Q: Which residue stands out at this site on the target, a metal-binding protein or possibly one domain of it?

A: A phenylalanine on its first helix, which all three CDRs of the starting nanobody reach. The structures and binding effects discussed here come from computation, not measurement.

Q: Here are the sequences, each numbered sequentially along its chain rather than by an antibody scheme.

Target: MHKEELIALHQFMFTIKENLESENPNLSFEHYNSLKINPNQVHKSKMEHKHAIFVLGEEIAEAMKDVEPSASKRIAARMSELARRTEKEIDEMPDEKY

Starting nanobody: QVQLVESGGGLVQAGGSLRLSCAASGRTDSIKVMGWFRQAPGKEREIVGAIIVWFGFAYYADSVRGRVTISRDYAQNTVYLQMNSLKPEDTAVYYCAAVVKLSGNNNFSPDSFQYWGQGTQVTVSS

Predicted complex (target, then binder):
Amino acid sequence: MHKEELIALHQFMFTIKENLESENPNLSFEHYNSLKINPNQVHKSKMEHKHAIFVLGEEIAEAMKDVEPSASKRIAARMSELARRTEKEIDEMPDEKY
Amino acid sequence: QVQLVESGGGLVQAGGSLRLSCAASGRTDSIKVMGWFRQAPGKEREIVGAIIVWFGFAYYADSVRGRVTISRDYAQNTVYLQMNSLKPEDTAVYYCAAVVKLSGNNNFSPDSFQYWGQGTQVTVSS
């Protein structure tokens, strides 16, 4: 998936985050917020956006547990593992140039 | 190419319920987001709700939150919009839409969606 496509997917995910927060301000997106990334930061790397998408996906899935608790738990675990793999890939990448 | 066909619209009394269906055909494996929009006379087309296909996460507009649910039938490539507690303000043509190409403005605005159904009329009488 190209960087532009990941940024677009990140935007959709971010809009869902805001939608959930407006409904329930007690929701915590602590891990995603700690990354200090949002979809508008087009200068951030493809892998940083990909990692952020999976971190956000885990926390969105957790926020939706009241609707489908068992599906939410499985999705959150899958997103958490994908986030871990993506973070490892970022740590192992050489510095990129234009 | 993707083809989208809505069904399930009609006339319903205020407080009633309807379930709209959107059957997708063609290159349905390319669909990234499925959404429901509506357009009342003299108004702009607005989002009702959408689902990110890969994750199953749904977005709902504030005006309908708590009254609508989006669900999917993977076997038939069909997305449903269950609408409950309908109000006269919900009267509109309802459109199914799909995102295949992820690019541009991705905030569930109509501009993000490349494929559209023909629409189904929902009329809620007082």

How do they meet?

A: That phenylalanine, the target's F12, touches binder residues V33, I52, L102, N106 and F108. The binder's CDR2 covers a neighboring hydrophobic patch spanning several helices, while its framework residue R65 forms a salt bridge with the target's E23.

Q: What does S103K/N105S/F108G do in CDR3?

A: Predicted affinity decreases sharply. Binder positions 103 and 105 only graze the target before and after, but F108 lies against the target's F12, T15 and I16, and glycine keeps no stable contact. Losing that ring is a plausible cause, though this mutant does not isolate it.

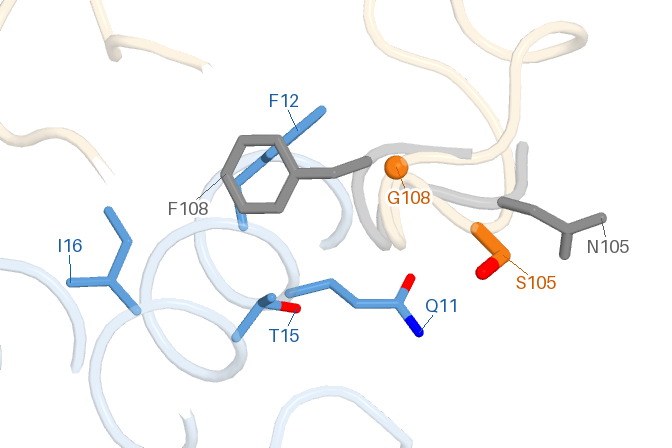
F108G and N105S near the target's Q11, F12, T15 and I16, with old side chains gray, new ones orange and target residues blue. Each close-up shows one of several predicted models, with close polar atoms joined by dashes; the text goes by what most predictions agree on, which may be fewer bonds.

Q: And F108L alone?

A: It is expected to reduce affinity. Leucine reaches the same target residues, but the binder's I52 loses the target's I16 and its F57 loses M13 and G57, despite new contacts elsewhere. Leucine may fill this space less well than the flat ring. The starting sequence remains the best design so far.

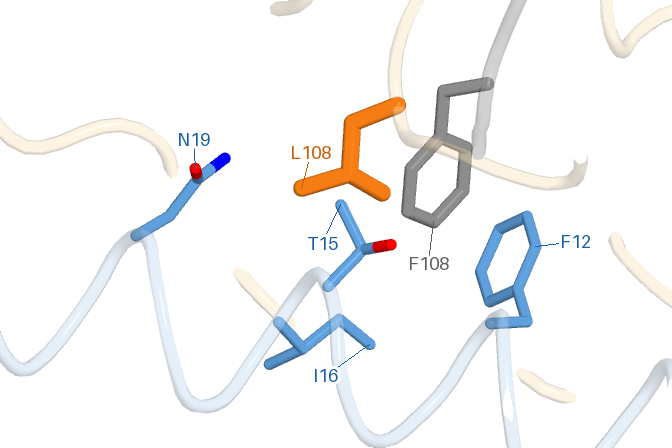
F108L beside the target's F12, T15, I16 and N19.

Q: What about Y59G/L102I/G104T, across CDR2 and CDR3?

A: Predicted affinity falls steeply. Originally the binder's Y59 rests on the target's T15 and N19, L102 covers E5, A8 and F12, and G104 skims Q11. The mutant has no reliable binding pose, so its contacts cannot tell us which mutation is responsible.

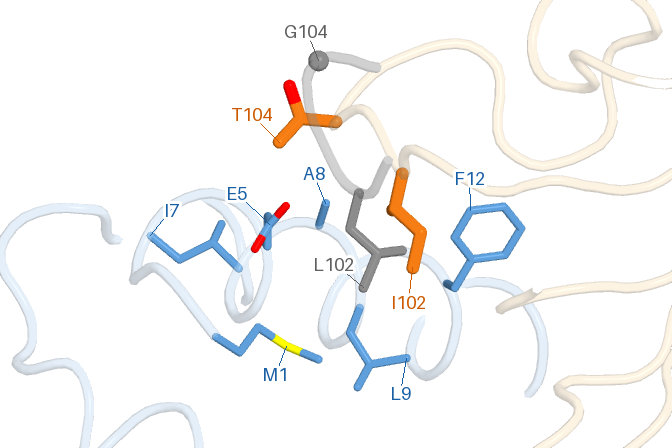
L102I and G104T with the target's M1, E5, I7, A8, L9 and F12.

Q: What happens with W54E in CDR2?

A: Predicted affinity increases. Tryptophan sits against the target's L9 and F54, whereas glutamate forms a salt bridge with its R78. The binder's neighboring F55 also loses the target's I53 and F54. Either the charge pairing or the removal of a bulky ring could account for the gain. This becomes the best design so far.

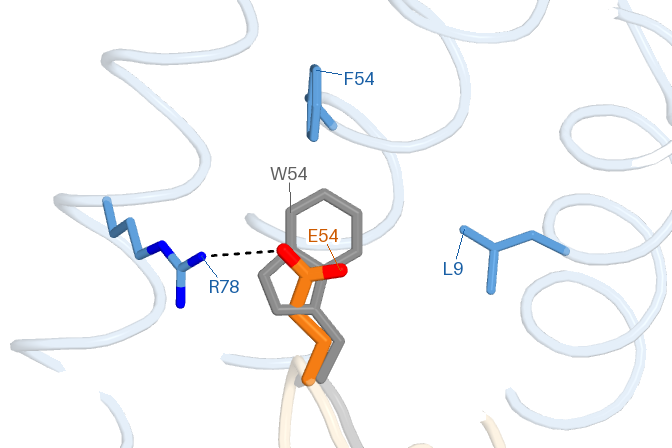
W54E among the target's L9, F54 and R78.

Q: On that background, what does N105S do by itself?

A: Predicted affinity is essentially unchanged. Asparagine and serine, both small and polar, only brush the target's Q11, so there seems little to gain or lose. It is not carried forward.

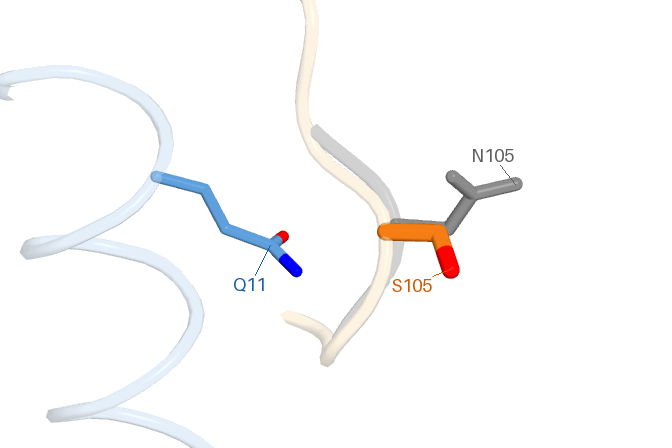
N105S next to the target's Q11.

Q: How does F55Y/F57S fare in CDR2?

A: It is expected to reduce affinity greatly. The binder's F55 contacts the target's L9, M13 and M79, and its F57 nestles among M13, G57, I60, A61, M64 and I75. No dependable pose emerges for the mutant. Adding a hydroxyl to one ring and replacing the other with serine probably suits this greasy patch poorly, though the effects cannot be separated.

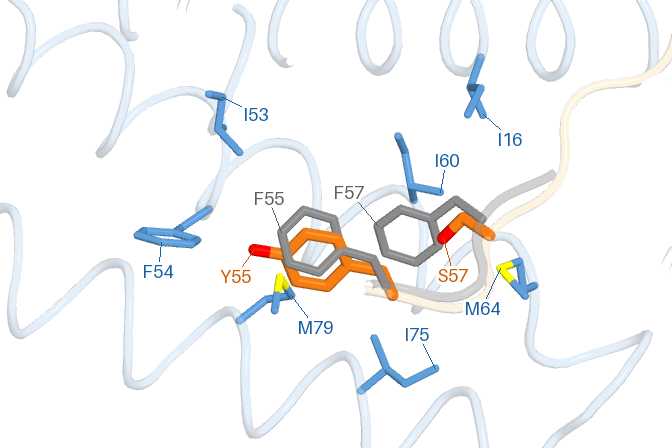
F57S and F55Y, laid onto the earlier design's pose, with the target's I16, I53, F54, I60, M64, I75 and M79.

Q: And A58P, in the same loop?

A: Predicted affinity stays about level. Alanine lightly touches the target's I16 and N19, while proline leans on M64. The loop appears to accommodate proline without benefiting, and alanine stays.

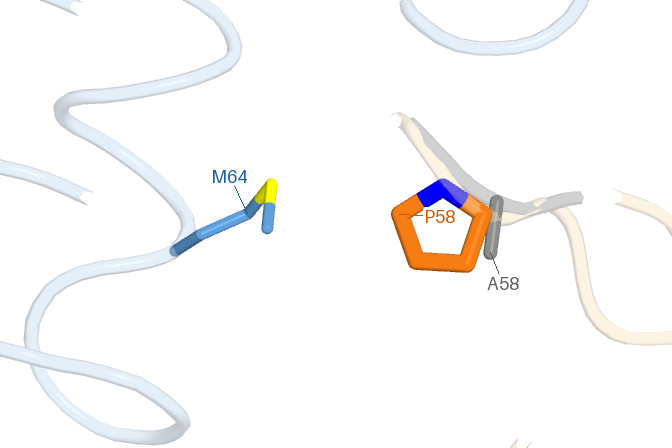
A58P beside the target's M64.

Q: What does E54A do?

A: It leaves predicted affinity about the same. Alanine gives up the salt bridge to the target's R78 and makes no lasting contact, while the binder's F55 regains the target's I53. This suggests that the earlier gain owes more to removing tryptophan than to adding charge. The design keeps E54.

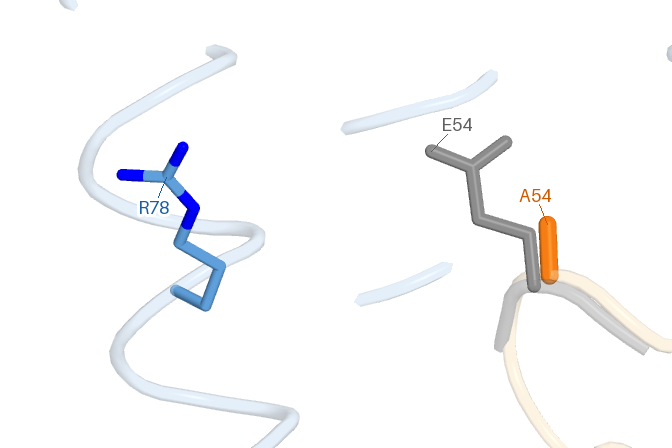
E54A near the target's R78.

Q: What about F57R/F108I?

A: Predicted affinity decreases severely. The binder loses both the ring in the patch around the target's I60 and I75 and the ring against F12, T15 and I16, and the mutant cannot be placed with confidence. Burying arginine's charge among hydrophobic residues is probably costly, but isoleucine may contribute too.

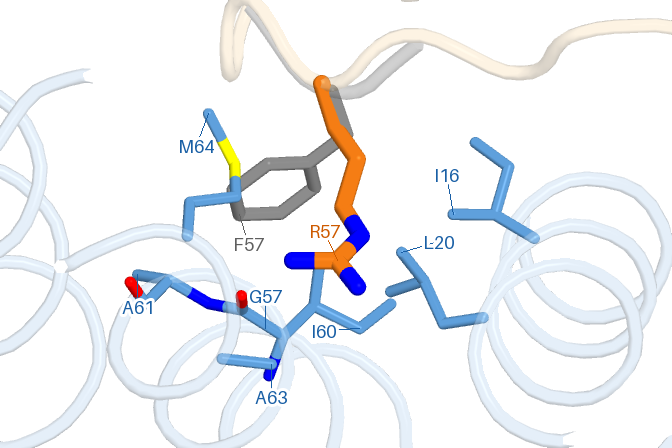
F57R, laid onto the earlier design's pose, with the target's I16, L20, G57, I60, A61, A63 and M64.

Q: And S112A, late in CDR3?

A: No appreciable change in affinity is predicted. Both side chains make only glancing contact with the target's F12, so the hydroxyl seems unimportant. W54E is still the only mutation retained.

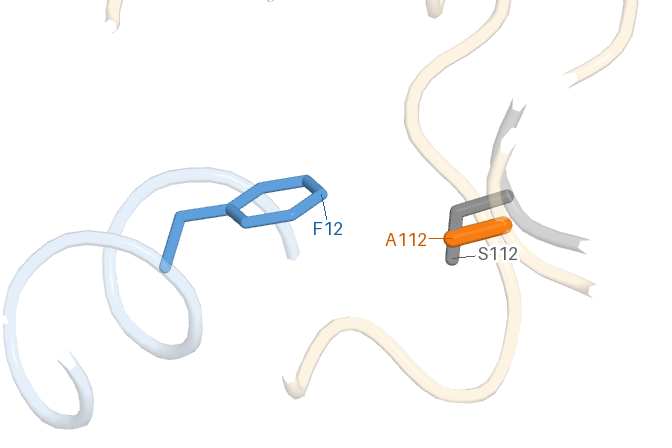
S112A near the target's F12.

Q: What does V33I/G104P do, in CDR1 and CDR3?

A: This pair is expected to enhance affinity. Isoleucine keeps valine's contact with the target's F12, and proline settles against E4 and A8, which glycine hardly reaches. The binder's N107 gains a hydrogen bond to the target's T15 and its R65 gains one to N19, although I52 and N106 leave F12. Proline may steady the loop and isoleucine may fit more snugly, but neither is tested alone. Both join W54E in the best design so far.

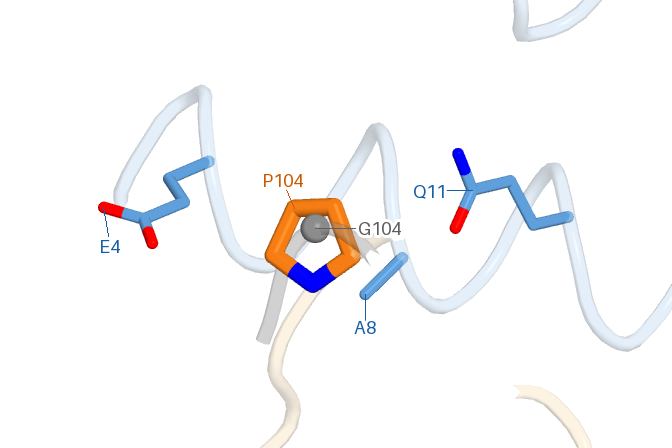
G104P with the target's E4, A8 and Q11.

Q: How about S103E/N105G/N107H, all in CDR3?

A: Predicted affinity holds roughly steady. Binder position 103 still only skims the target's A8. Glycine at 105 keeps the backbone hydrogen bond to Q11, which needs no side chain, but loses asparagine's other bond there. Histidine at 107 trades the bond to T15 for a faint touch on F12, and the binder's R65 lets go of N19. These polar contacts appear dispensable, and the mutant is not adopted.

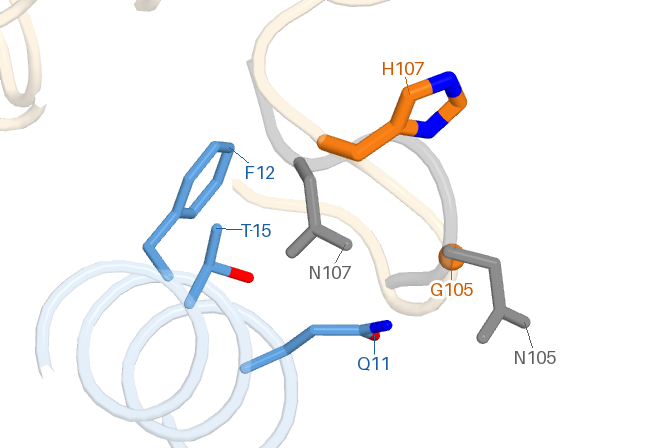
N107H and N105G by the target's Q11, F12 and T15.

Q: What happens with F57L/F108P?

A: There is little change in predicted affinity. Leucine keeps the target's G57, I60, A61 and I75 but loses M13 and M64, while proline keeps F12 and T15 but loses I16. The pose shifts, breaking the binder's E54 salt bridge and bringing its F55 onto the target's L9, I53 and F54. That repacking may compensate for the smaller side chains. Neither mutation is kept.

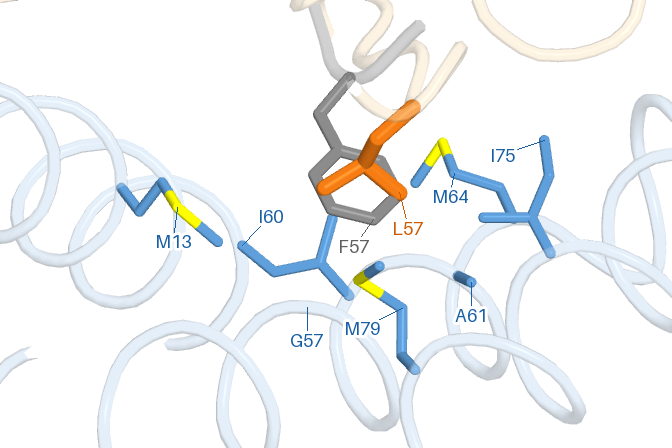
F57L among the target's M13, G57, I60, A61, M64, I75 and M79.

Q: And N107T/F108Q?

A: Predicted affinity decreases. Threonine preserves the hydrogen bond to the target's T15 and adds contact with Q11 and F12, but glutamine only grazes T15, giving up phenylalanine's coverage of F12 and I16. A polar amide is probably a poor match for that nonpolar surface, although the two mutations are not separated.

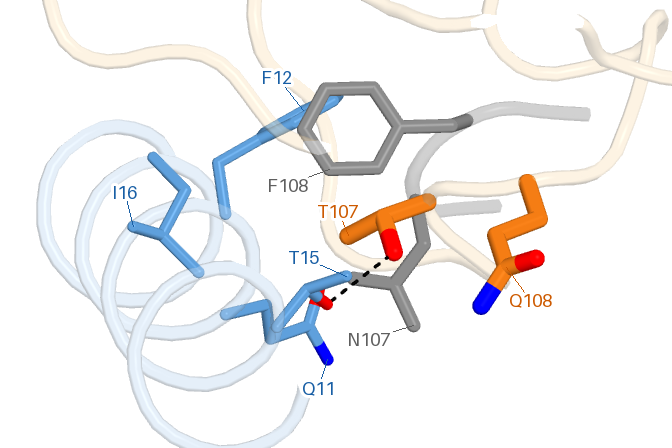
N107T and F108Q with the target's Q11, F12, T15 and I16.

Q: What does F57I/N105G/N107Y do?

A: It is expected to reduce affinity. The pose shifts, and isoleucine touches only the target's G57 and M79, leaving much of phenylalanine's patch. Glycine retains the backbone bond to Q11, while tyrosine swaps the T15 hydrogen bond for contact with F12. The binder's E54 salt bridge also goes. Poorer seating of CDR2 may explain the loss, but no single mutation can be blamed.

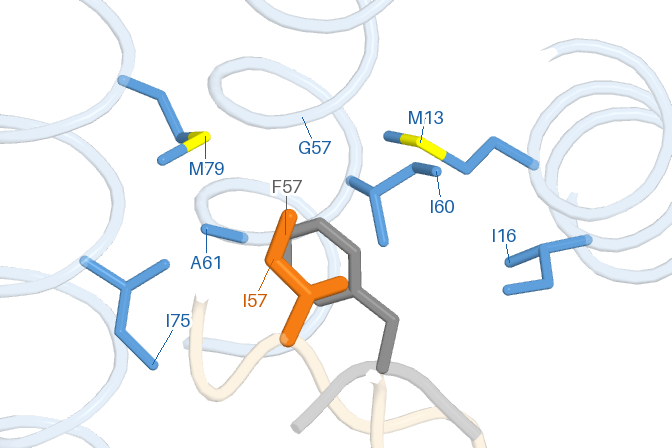
F57I with the target's M13, I16, G57, I60, A61, I75 and M79.

Q: What about I52T/F57Y/S103K?

A: A large decrease in affinity is predicted. The binder's I52 spans the target's L9, M13 and I16, whereas threonine scarcely reaches I16. Tyrosine keeps most of phenylalanine's contacts and hydrogen-bonds to the backbone of the target's G57, and lysine stays peripheral. The binder's E54 salt bridge is lost as well. Lost hydrophobic packing at 52 and a hydroxyl in the nonpolar patch are both plausible costs. The best design so far remains V33I/W54E/G104P.

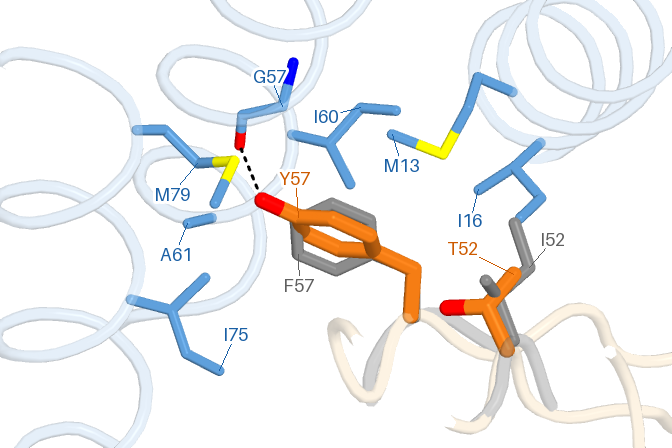
F57Y and I52T near the target's M13, I16, G57, I60, A61, I75 and M79.

Q: And F57I/V99I/N107H?

A: Predicted affinity increases, and these mutations are carried forward. Isoleucine at 57 here keeps the target's M13, G57, I60 and I75, exchanging A61 and M64 for I16. In CDR3, I99 reaches the target's F12, where valine has no stable contact, while H107 gives up the T15 hydrogen bond and just brushes F12. The binder's F55 gains the target's L9 and I53, and its E54 adds a backbone hydrogen bond to R78. Since F57I and N107H also appear in mutants without a gain, V99I is a tempting explanation, but the combination may be what matters.

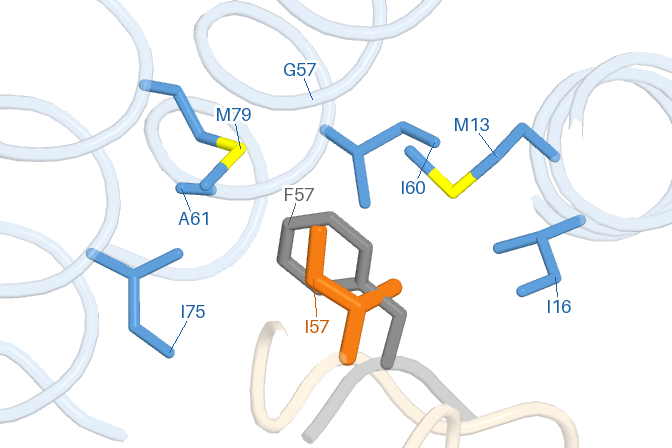
F57I surrounded by the target's M13, I16, G57, I60, A61, I75 and M79.

Q: Which design is best overall?

A: The one carrying V33I/W54E/F57I/V99I/G104P/N107H. Its modelled interface is confident, and its predicted affinity is far above that of the starting nanobody.

Final sequence: QVQLVESGGGLVQAGGSLRLSCAASGRTDSIKIMGWFRQAPGKEREIVGAIIVEFGIAYYADSVRGRVTISRDYAQNTVYLQMNSLKPEDTAVYYCAAIVKLSPNNHFSPDSFQYWGQGTQVTVSS

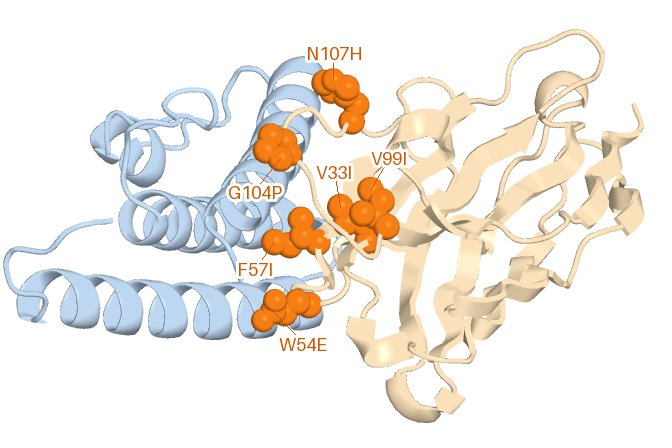
The whole final complex, with the target pale blue, the binder pale orange and side chains that differ from the start as orange spheres.

Q: What does this target want from a binder?

A: The predictions favor hydrophobic coverage of two adjoining areas. Around the target's F12, the binder supplies I33, I99, L102 and F108, with N106 alongside. At 108, phenylalanine is favored over leucine, and proline holds level in a shifted pose together with F57L. On the patch formed by the target's L9, M13, I16, I60, I75 and M79, the favored binder residues are I52, F55 and a nonpolar side chain at 57, which need not be aromatic.

At the edges, the predictions favor glutamate or alanine over tryptophan at binder position 54, and P104 in combination with I33. The binder's Y59 and R65 cover the far end of the site, toward the target's N19 and E23, while positions 58, 105 and 112 tolerate the substitutions tried. The main thing to avoid is a polar, charged or tiny residue at binder positions 52, 57 or 108: every mutant with one has lower predicted affinity, though each carries other mutations too.